The target is an addiction module antidote protein of the HigA family, from Pseudidiomarina.

Target sequence: MTKQFKPTIKRRIRHPGEIFKQQFIVRYNLKIQDAANKLHINRVQLSRFLNGHDAVTVTLARKLEVATNVSAEYWLNRQARFNLHEAQRQQHEVQAESLFG

Starting nanobody, numbered sequentially along the chain: QVQLQESGGGLVQAGGSLRLSCAAAGRIDSSYTMGWFRQAPGKEREFVGTMKWKDGSTYYADSVKGRFIISRDNAKNTVYLQMNSLKPEDTAVYYCAALRFDLDRDILEDYWGQGTQVTVSS

Co-folded model of the target and the binder:
Amino acid sequence: MTKQFKPTIKRRIRHPGEIFKQQFIVRYNLKIQDAANKLHINRVQLSRFLNGHDAVTVTLARKLEVATNVSAEYWLNRQARFNLHEAQRQQHEVQAESLFG
Amino acid sequence: QVQLQESGGGLVQAGGSLRLSCAAAGRIDSSYTMGWFRQAPGKEREFVGTMKWKDGSTYYADSVKGRFIISRDNAKNTVYLQMNSLKPEDTAVYYCAALRFDLDRDILEDYWGQGTQVTVSS
């Protein structure tokens, strides 16, 4: 069985927990308890992360790197990207002025 | 764009050994994890073991730990699955996979071989 290249599709900015859920948990039909055991975190912590309720921490990002072979920097970067996107989507206005006049 | 070809399957008696090979065509670099999976008739495909290309570190399913060993030959771009102390429940089609997470698309790309049959008789 050979995986076919698929065209890039437009995707909304996702919480890193959703990415992990879709690409690892759902993709490979992993049980949440088994994944929590392998990450050495409790099931509640993992569930909150998967549902976008908790941000990825440095510690969790390092655990995800071991478990997925995807760098800790990637997971932290996706959290930052998600946070910035959410601020834009909610039309949060930023109060700041140019340093140069 | 990685093409994989398994070989080495066959019929073996319980307690015996067999070595599967997975020859890769295409570029394999440190971003890849190579894996072995298997599927018995009427069952879902299950994880057997993986090896990170970066450092050769391995990880195994509990059902095969201690009996199966993944190794590689970088010069031949080939991954091996040494299966020892085989049991009838190891009977399955064995698949080699190359896994790479696409950091730009947030998608786990997987490339699969066609599979090789392993049958363990009582």

Every structure and every change in binding described here came from a prediction, and none was measured.

## Trial 1: Position 59

The mutation Y59F, in the nanobody's CDR2, left the modelled interaction essentially unchanged. Tyr59 had rested against the target's Lys38, and phenylalanine did the same, suggesting that the hydroxyl added little. The starting design remained the current lead.

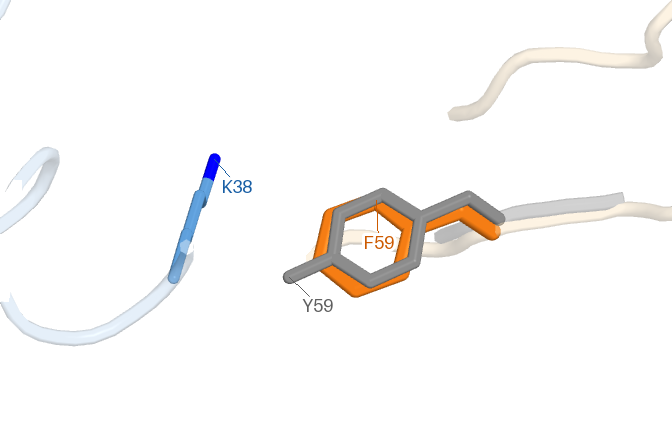
Y59F beside target Lys38, with the old side chain in gray, the new one in orange and target residues in blue. Throughout, dashed lines are the polar contacts of just the one model drawn; the text follows the consensus of the predictions, so the two can differ.

## Trial 2: Positions 101 and 103

Combining F101Y and L103V in CDR3 made the modelled interaction far weaker. Phe101 had nestled among the target's Ile19, Gln23, Phe24, Val70 and Tyr74, while Leu103 lay against Tyr74. The variant could not be placed reliably. A hydroxyl may be unwelcome in that largely hydrophobic pocket, though valine could also have been responsible.

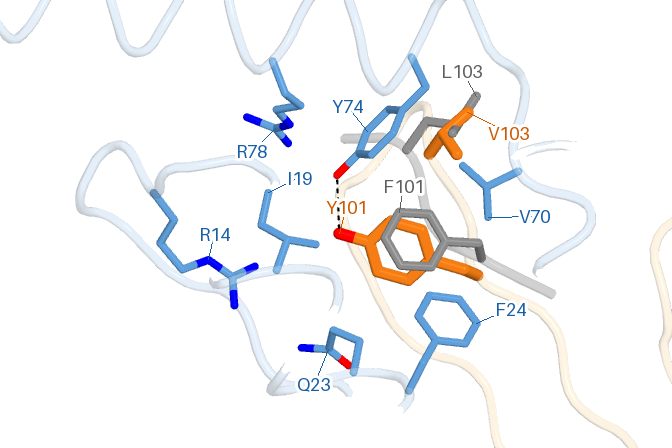
F101Y and L103V with target Arg14, Ile19, Gln23, Phe24, Val70, Tyr74 and Arg78.

## Trial 3: Positions 59 and 103

With Y59F and L103P together, the modelled interaction got stronger, and this became the current lead. Phe59 still met the target's Lys38, and Pro103 kept leucine's packing against target Tyr74 and backbone hydrogen bond to Arg78. Nanobody Phe47 and Leu99 gained contacts with target Leu30 and Tyr28, respectively, although nanobody Asp62 approached the similarly charged target Asp34.

Since Y59F alone had been neutral, proline was the likelier cause, perhaps by stiffening CDR3 in a suitable shape.

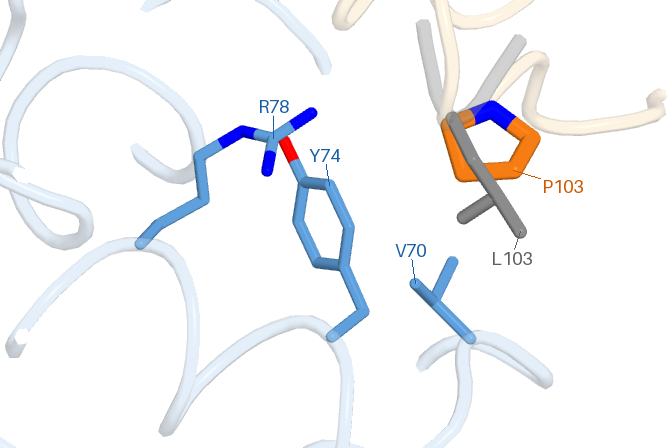
L103P with target Val70, Tyr74 and Arg78.

## Trial 4: Positions 101 and 103

F101I with P103E weakened the modelled interaction. Ile101 reached the target's Val70 and Tyr74 but lost Ile19, Gln23 and Phe24, while Glu103 preserved proline's contacts. An underfilled pocket was a plausible explanation, but so was a more flexible loop.

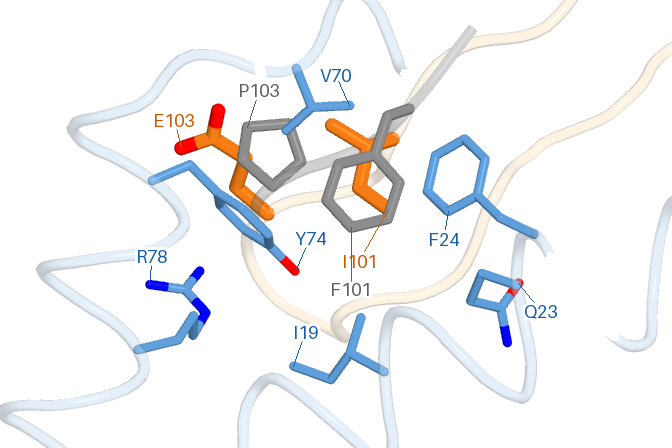
F101I and P103E with target Ile19, Gln23, Phe24, Val70, Tyr74 and Arg78.

## Trial 5: Positions 108 and 110

The modelled interaction became much weaker with L108Y and D110N, both in CDR3. Leu108 had sat against the target's Gln23, Phe24 and Tyr28, and Asp110 had formed a salt bridge with Arg27 and a hydrogen bond with Tyr28. No dependable pose emerged, so the effects of added bulk and lost charge could not be separated.

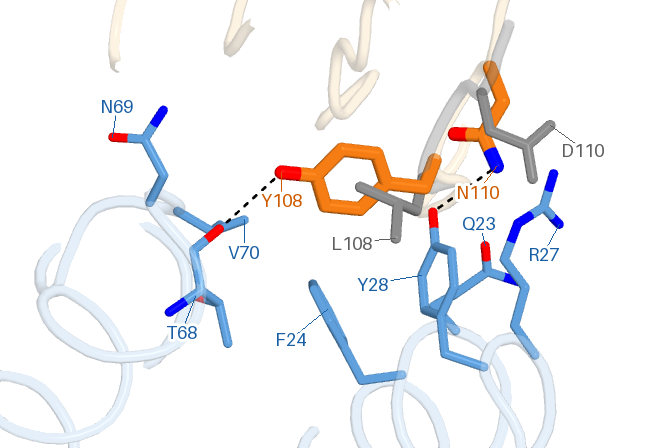
L108Y and D110N with target Gln23, Phe24, Arg27, Tyr28, Thr68, Asn69 and Val70.

## Trial 6: Positions 32 and 110

Y32W in CDR1, paired with D110L, gave a weaker modelled interaction. Tyr32 had only grazed the target's Asn69, and tryptophan found no lasting contact. Leu110 leaned on target Arg27 but could offer neither aspartate's salt bridge nor its hydrogen bond to Tyr28. Those losses seemed the more likely cause.

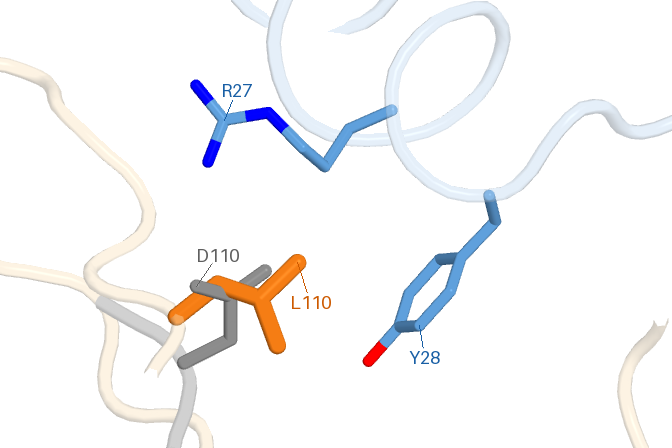
D110L with target Arg27 and Tyr28.

## Trial 7: Positions 31 and 101

Introducing S31D in CDR1 alongside F101Y left the modelled interaction far weaker. Ser31 had merely brushed the target's Asn69, whereas Phe101 had filled the hydrophobic pocket. Again, a variant carrying Tyr101 had no trustworthy pose. That added to the suspicion about the hydroxyl, although tyrosine was never tried there alone.

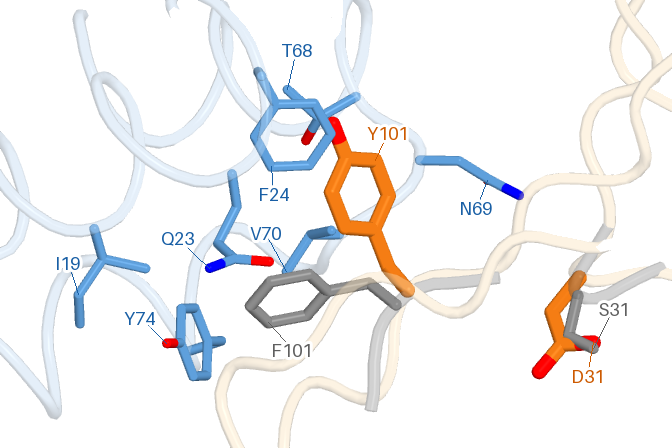
F101Y and S31D, laid onto the earlier design's pose, with target Ile19, Gln23, Phe24, Thr68, Asn69, Val70 and Tyr74.

## Trial 8: Position 106

On its own, D106W in CDR3 sharply weakened the modelled interaction. In the current lead, Asp106 formed salt bridges with the target's Arg14 and Arg78, hydrogen-bonded to Tyr74 and touched Ile19. A large, neutral ring probably fitted poorly in this positively charged site, and the variant's placement was uncertain.

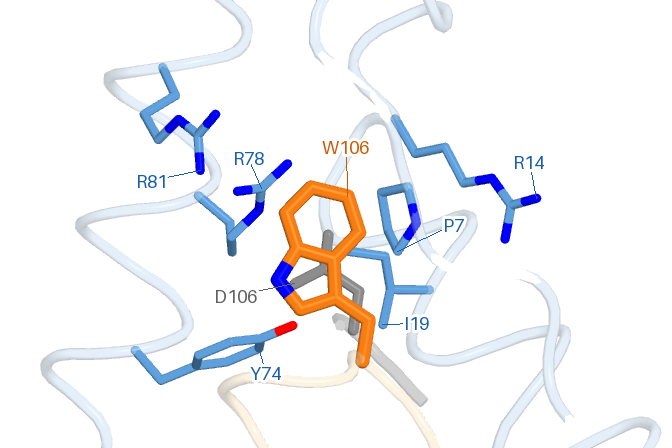
D106W with target Pro7, Arg14, Ile19, Tyr74, Arg78 and Arg81.

## Trial 9: Position 108

The single mutation L108F made the modelled interaction weaker. Phenylalanine retained leucine's packing and added the target's Arg27, while nanobody Ile107 settled against target Gln23. However, of the backbone hydrogen bonds from position 108 to Gln23 and Arg27, only the former survived, and nanobody Phe101 lost touch with target Ile19. The rigid ring may have nudged the loop out of position.

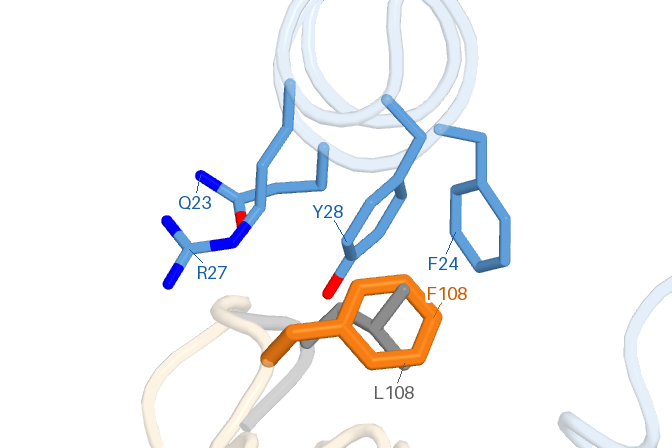
L108F with target Gln23, Phe24, Arg27 and Tyr28.

## Trial 10: Positions 33 and 106

A much weaker modelled interaction followed T33S in CDR1 together with D106R, and no convincing pose was found. Thr33 had made only glancing contact with the target's Asn69. Arg106, however, put a positive charge where aspartate had paired with target Arg14 and Arg78, making repulsion a likely contributor.

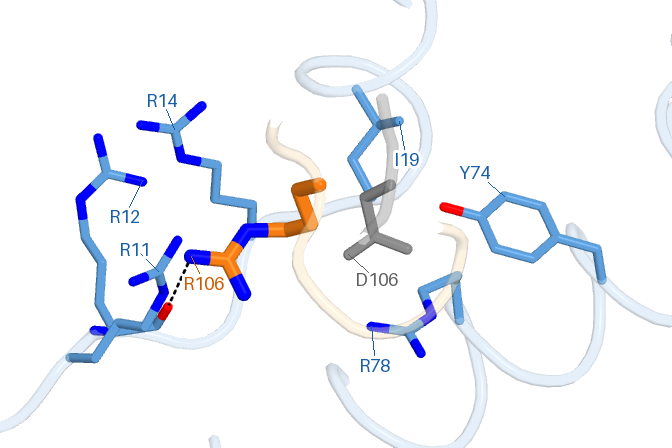
D106R with target Arg11, Arg12, Arg14, Ile19, Tyr74 and Arg78.

## Trial 11: Positions 99 and 106

L99N and D106S, both in CDR3, weakened the modelled interaction. Asn99 only skimmed the target's Arg27 and Tyr28, where leucine had packed against Tyr28. Ser106 hardly reached target Tyr74 and Arg78 and made no salt bridges. The nanobody shifted, losing framework contacts through its Phe37 and Phe47. Either mutation could have loosened its hold.

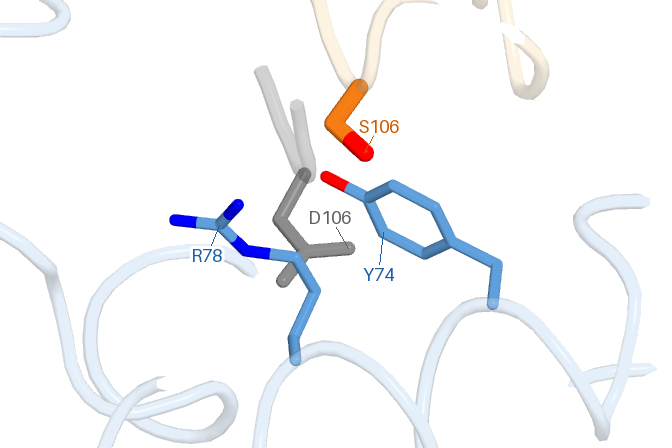
D106S with target Tyr74 and Arg78, showing the old binder laid onto the new pose.

## Trial 12: Positions 30 and 101

With S30E in CDR1 and F101M, the modelled interaction got weaker. Ser30's backbone hydrogen bond to the target's Asn69 disappeared, and Met101 kept target Phe24, Val70 and Tyr74 but missed Ile19 and Gln23. Nanobody Pro103 also came away from Tyr74. New backbone hydrogen bonds from CDR3 to target Arg11 and Arg14 apparently did not compensate.

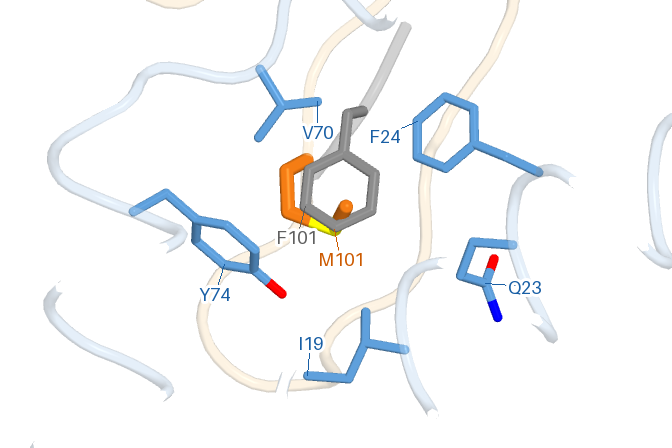
F101M with target Ile19, Gln23, Phe24, Val70 and Tyr74.

## Trial 13: Position 108

L108M made the modelled interaction far stronger and was carried forward into the current lead. Like leucine, methionine lay against the target's Phe24 and Tyr28, but it traded packing on Gln23 for Arg27, while nanobody Ile107 took up Gln23.

Phenylalanine had produced similar new contacts, but methionine also preserved the backbone hydrogen bonds to both Gln23 and Arg27. Its flexible, unbranched chain may have fitted without displacing the loop, although the contacts did not fully explain so large a gain.

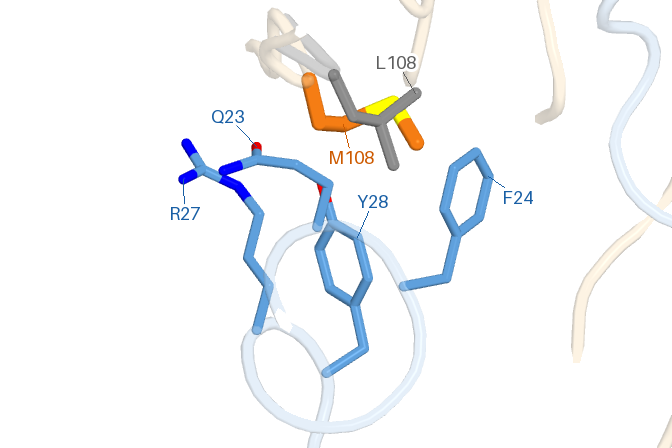
L108M with target Gln23, Phe24, Arg27 and Tyr28.

## Trial 14: Position 106

The modelled interaction weakened greatly with D106L. Leucine packed against the target's Arg14, Tyr74 and Arg78, but aspartate's hydrogen bond to Tyr74 and salt bridge to Arg78 were gone, as was the backbone bond from nanobody Pro103 to Arg78. Since leucine is fairly close to aspartate in shape, this pointed to a need for charge and hydrogen bonding.

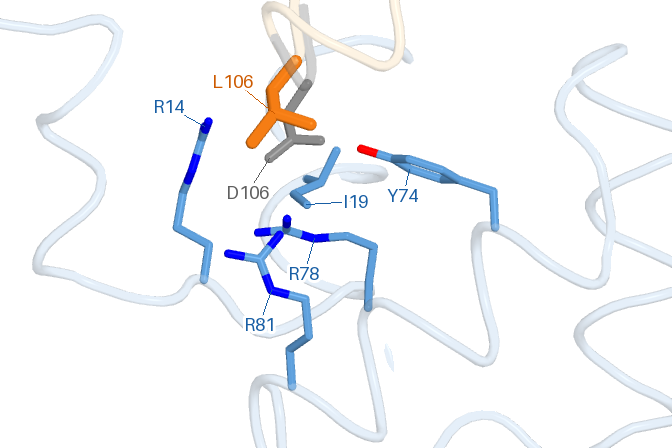
D106L with target Arg14, Ile19, Tyr74, Arg78 and Arg81.

## Trial 15: Position 101

F101M, this time alone, gave a weaker modelled interaction. Methionine touched the target's Gln23, Phe24 and Val70 but lost Ile19 and Tyr74. Gains elsewhere, including a salt bridge from nanobody Asp62 to target Lys38, did not make up the difference. The pocket appeared to prefer a broad, flat ring.

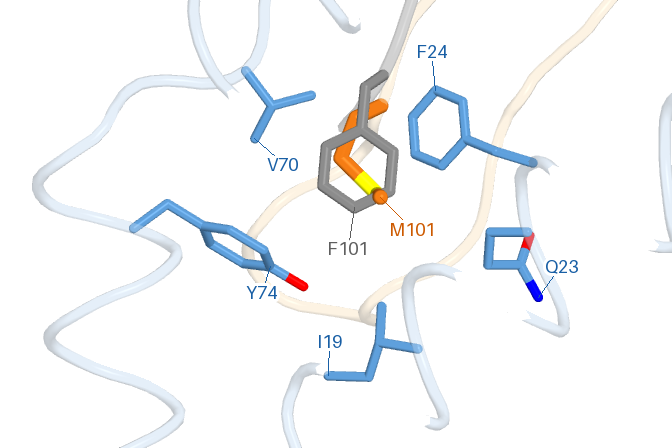
F101M with target Ile19, Gln23, Phe24, Val70 and Tyr74.

## Trial 16: Positions 103 and 110

Together, P103I and D110T left the modelled interaction much weaker. Ile103 retained proline's contacts with the target's Tyr74 and Arg78, though it would constrain the backbone less. Thr110 made a hydrogen bond to target Arg27 in place of the salt bridge and lost Tyr28. The missing charge probably mattered, but proline's removal may have too.

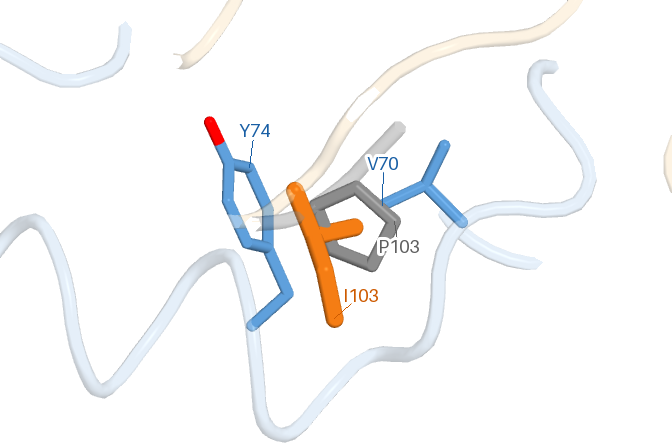
P103I with target Val70 and Tyr74.

## Trial 17: Positions 59 and 107

The reversion F59Y, combined with I107G in CDR3, weakened the modelled interaction. Tyr59 still met the target's Lys38, but Gly107 scarcely reached target Gln23, where isoleucine had packed. Nanobody Met108 also lost its backbone hydrogen bond to target Arg27. Because the two rings at position 59 had earlier been interchangeable, glycine was the likelier cause, perhaps through loosening the loop.

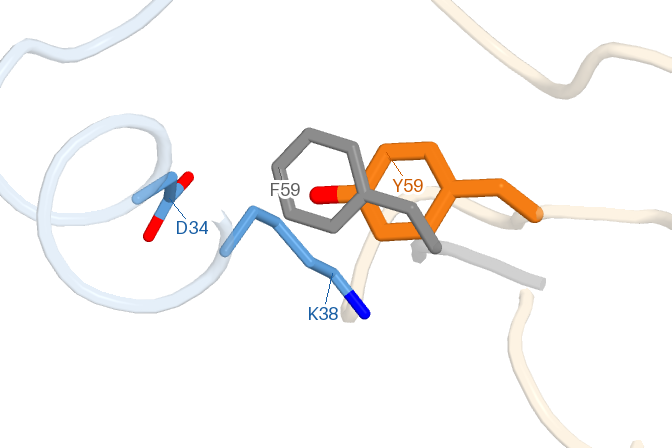
F59Y with target Asp34 and Lys38.

## What the target asked for

The best design came from trial 13 and carried Y59F, L103P and L108M. Its modelled interaction was far stronger than the starting nanobody's, and its interface was predicted with confidence.

Final sequence: QVQLQESGGGLVQAGGSLRLSCAAAGRIDSSYTMGWFRQAPGKEREFVGTMKWKDGSTFYADSVKGRFIISRDNAKNTVYLQMNSLKPEDTAVYYCAALRFDPDRDIMEDYWGQGTQVTVSS

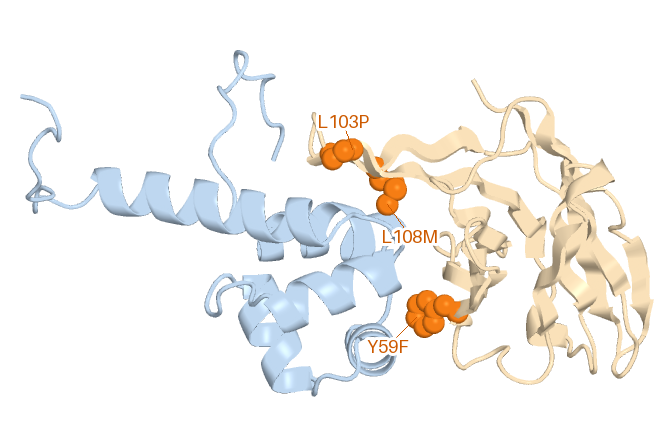
The final complex, with the target in pale blue, the nanobody in pale orange and the side chains that differ from the start as orange spheres.

The predictions favored an interface carried mainly by CDR3. At nanobody position 101 they preferred phenylalanine, spanning the target's pocket of Ile19, Gln23, Phe24, Val70 and Tyr74. At 108 they preferred flexible methionine against target Phe24, Arg27 and Tyr28, with its backbone hydrogen bonds intact.

They also favored aspartate at 106, facing target Tyr74 and Arg78, and at 110, facing Arg27 and Tyr28, although 110 was only ever changed alongside another position. Proline at 103 and isoleucine at 107 seemed to support the loop, while either phenylalanine or tyrosine served at 59.

The changes to avoid, by these predictions, were removing either acidic anchor, putting an aromatic ring at 108, and replacing Phe101 with a slimmer side chain or, probably, with tyrosine.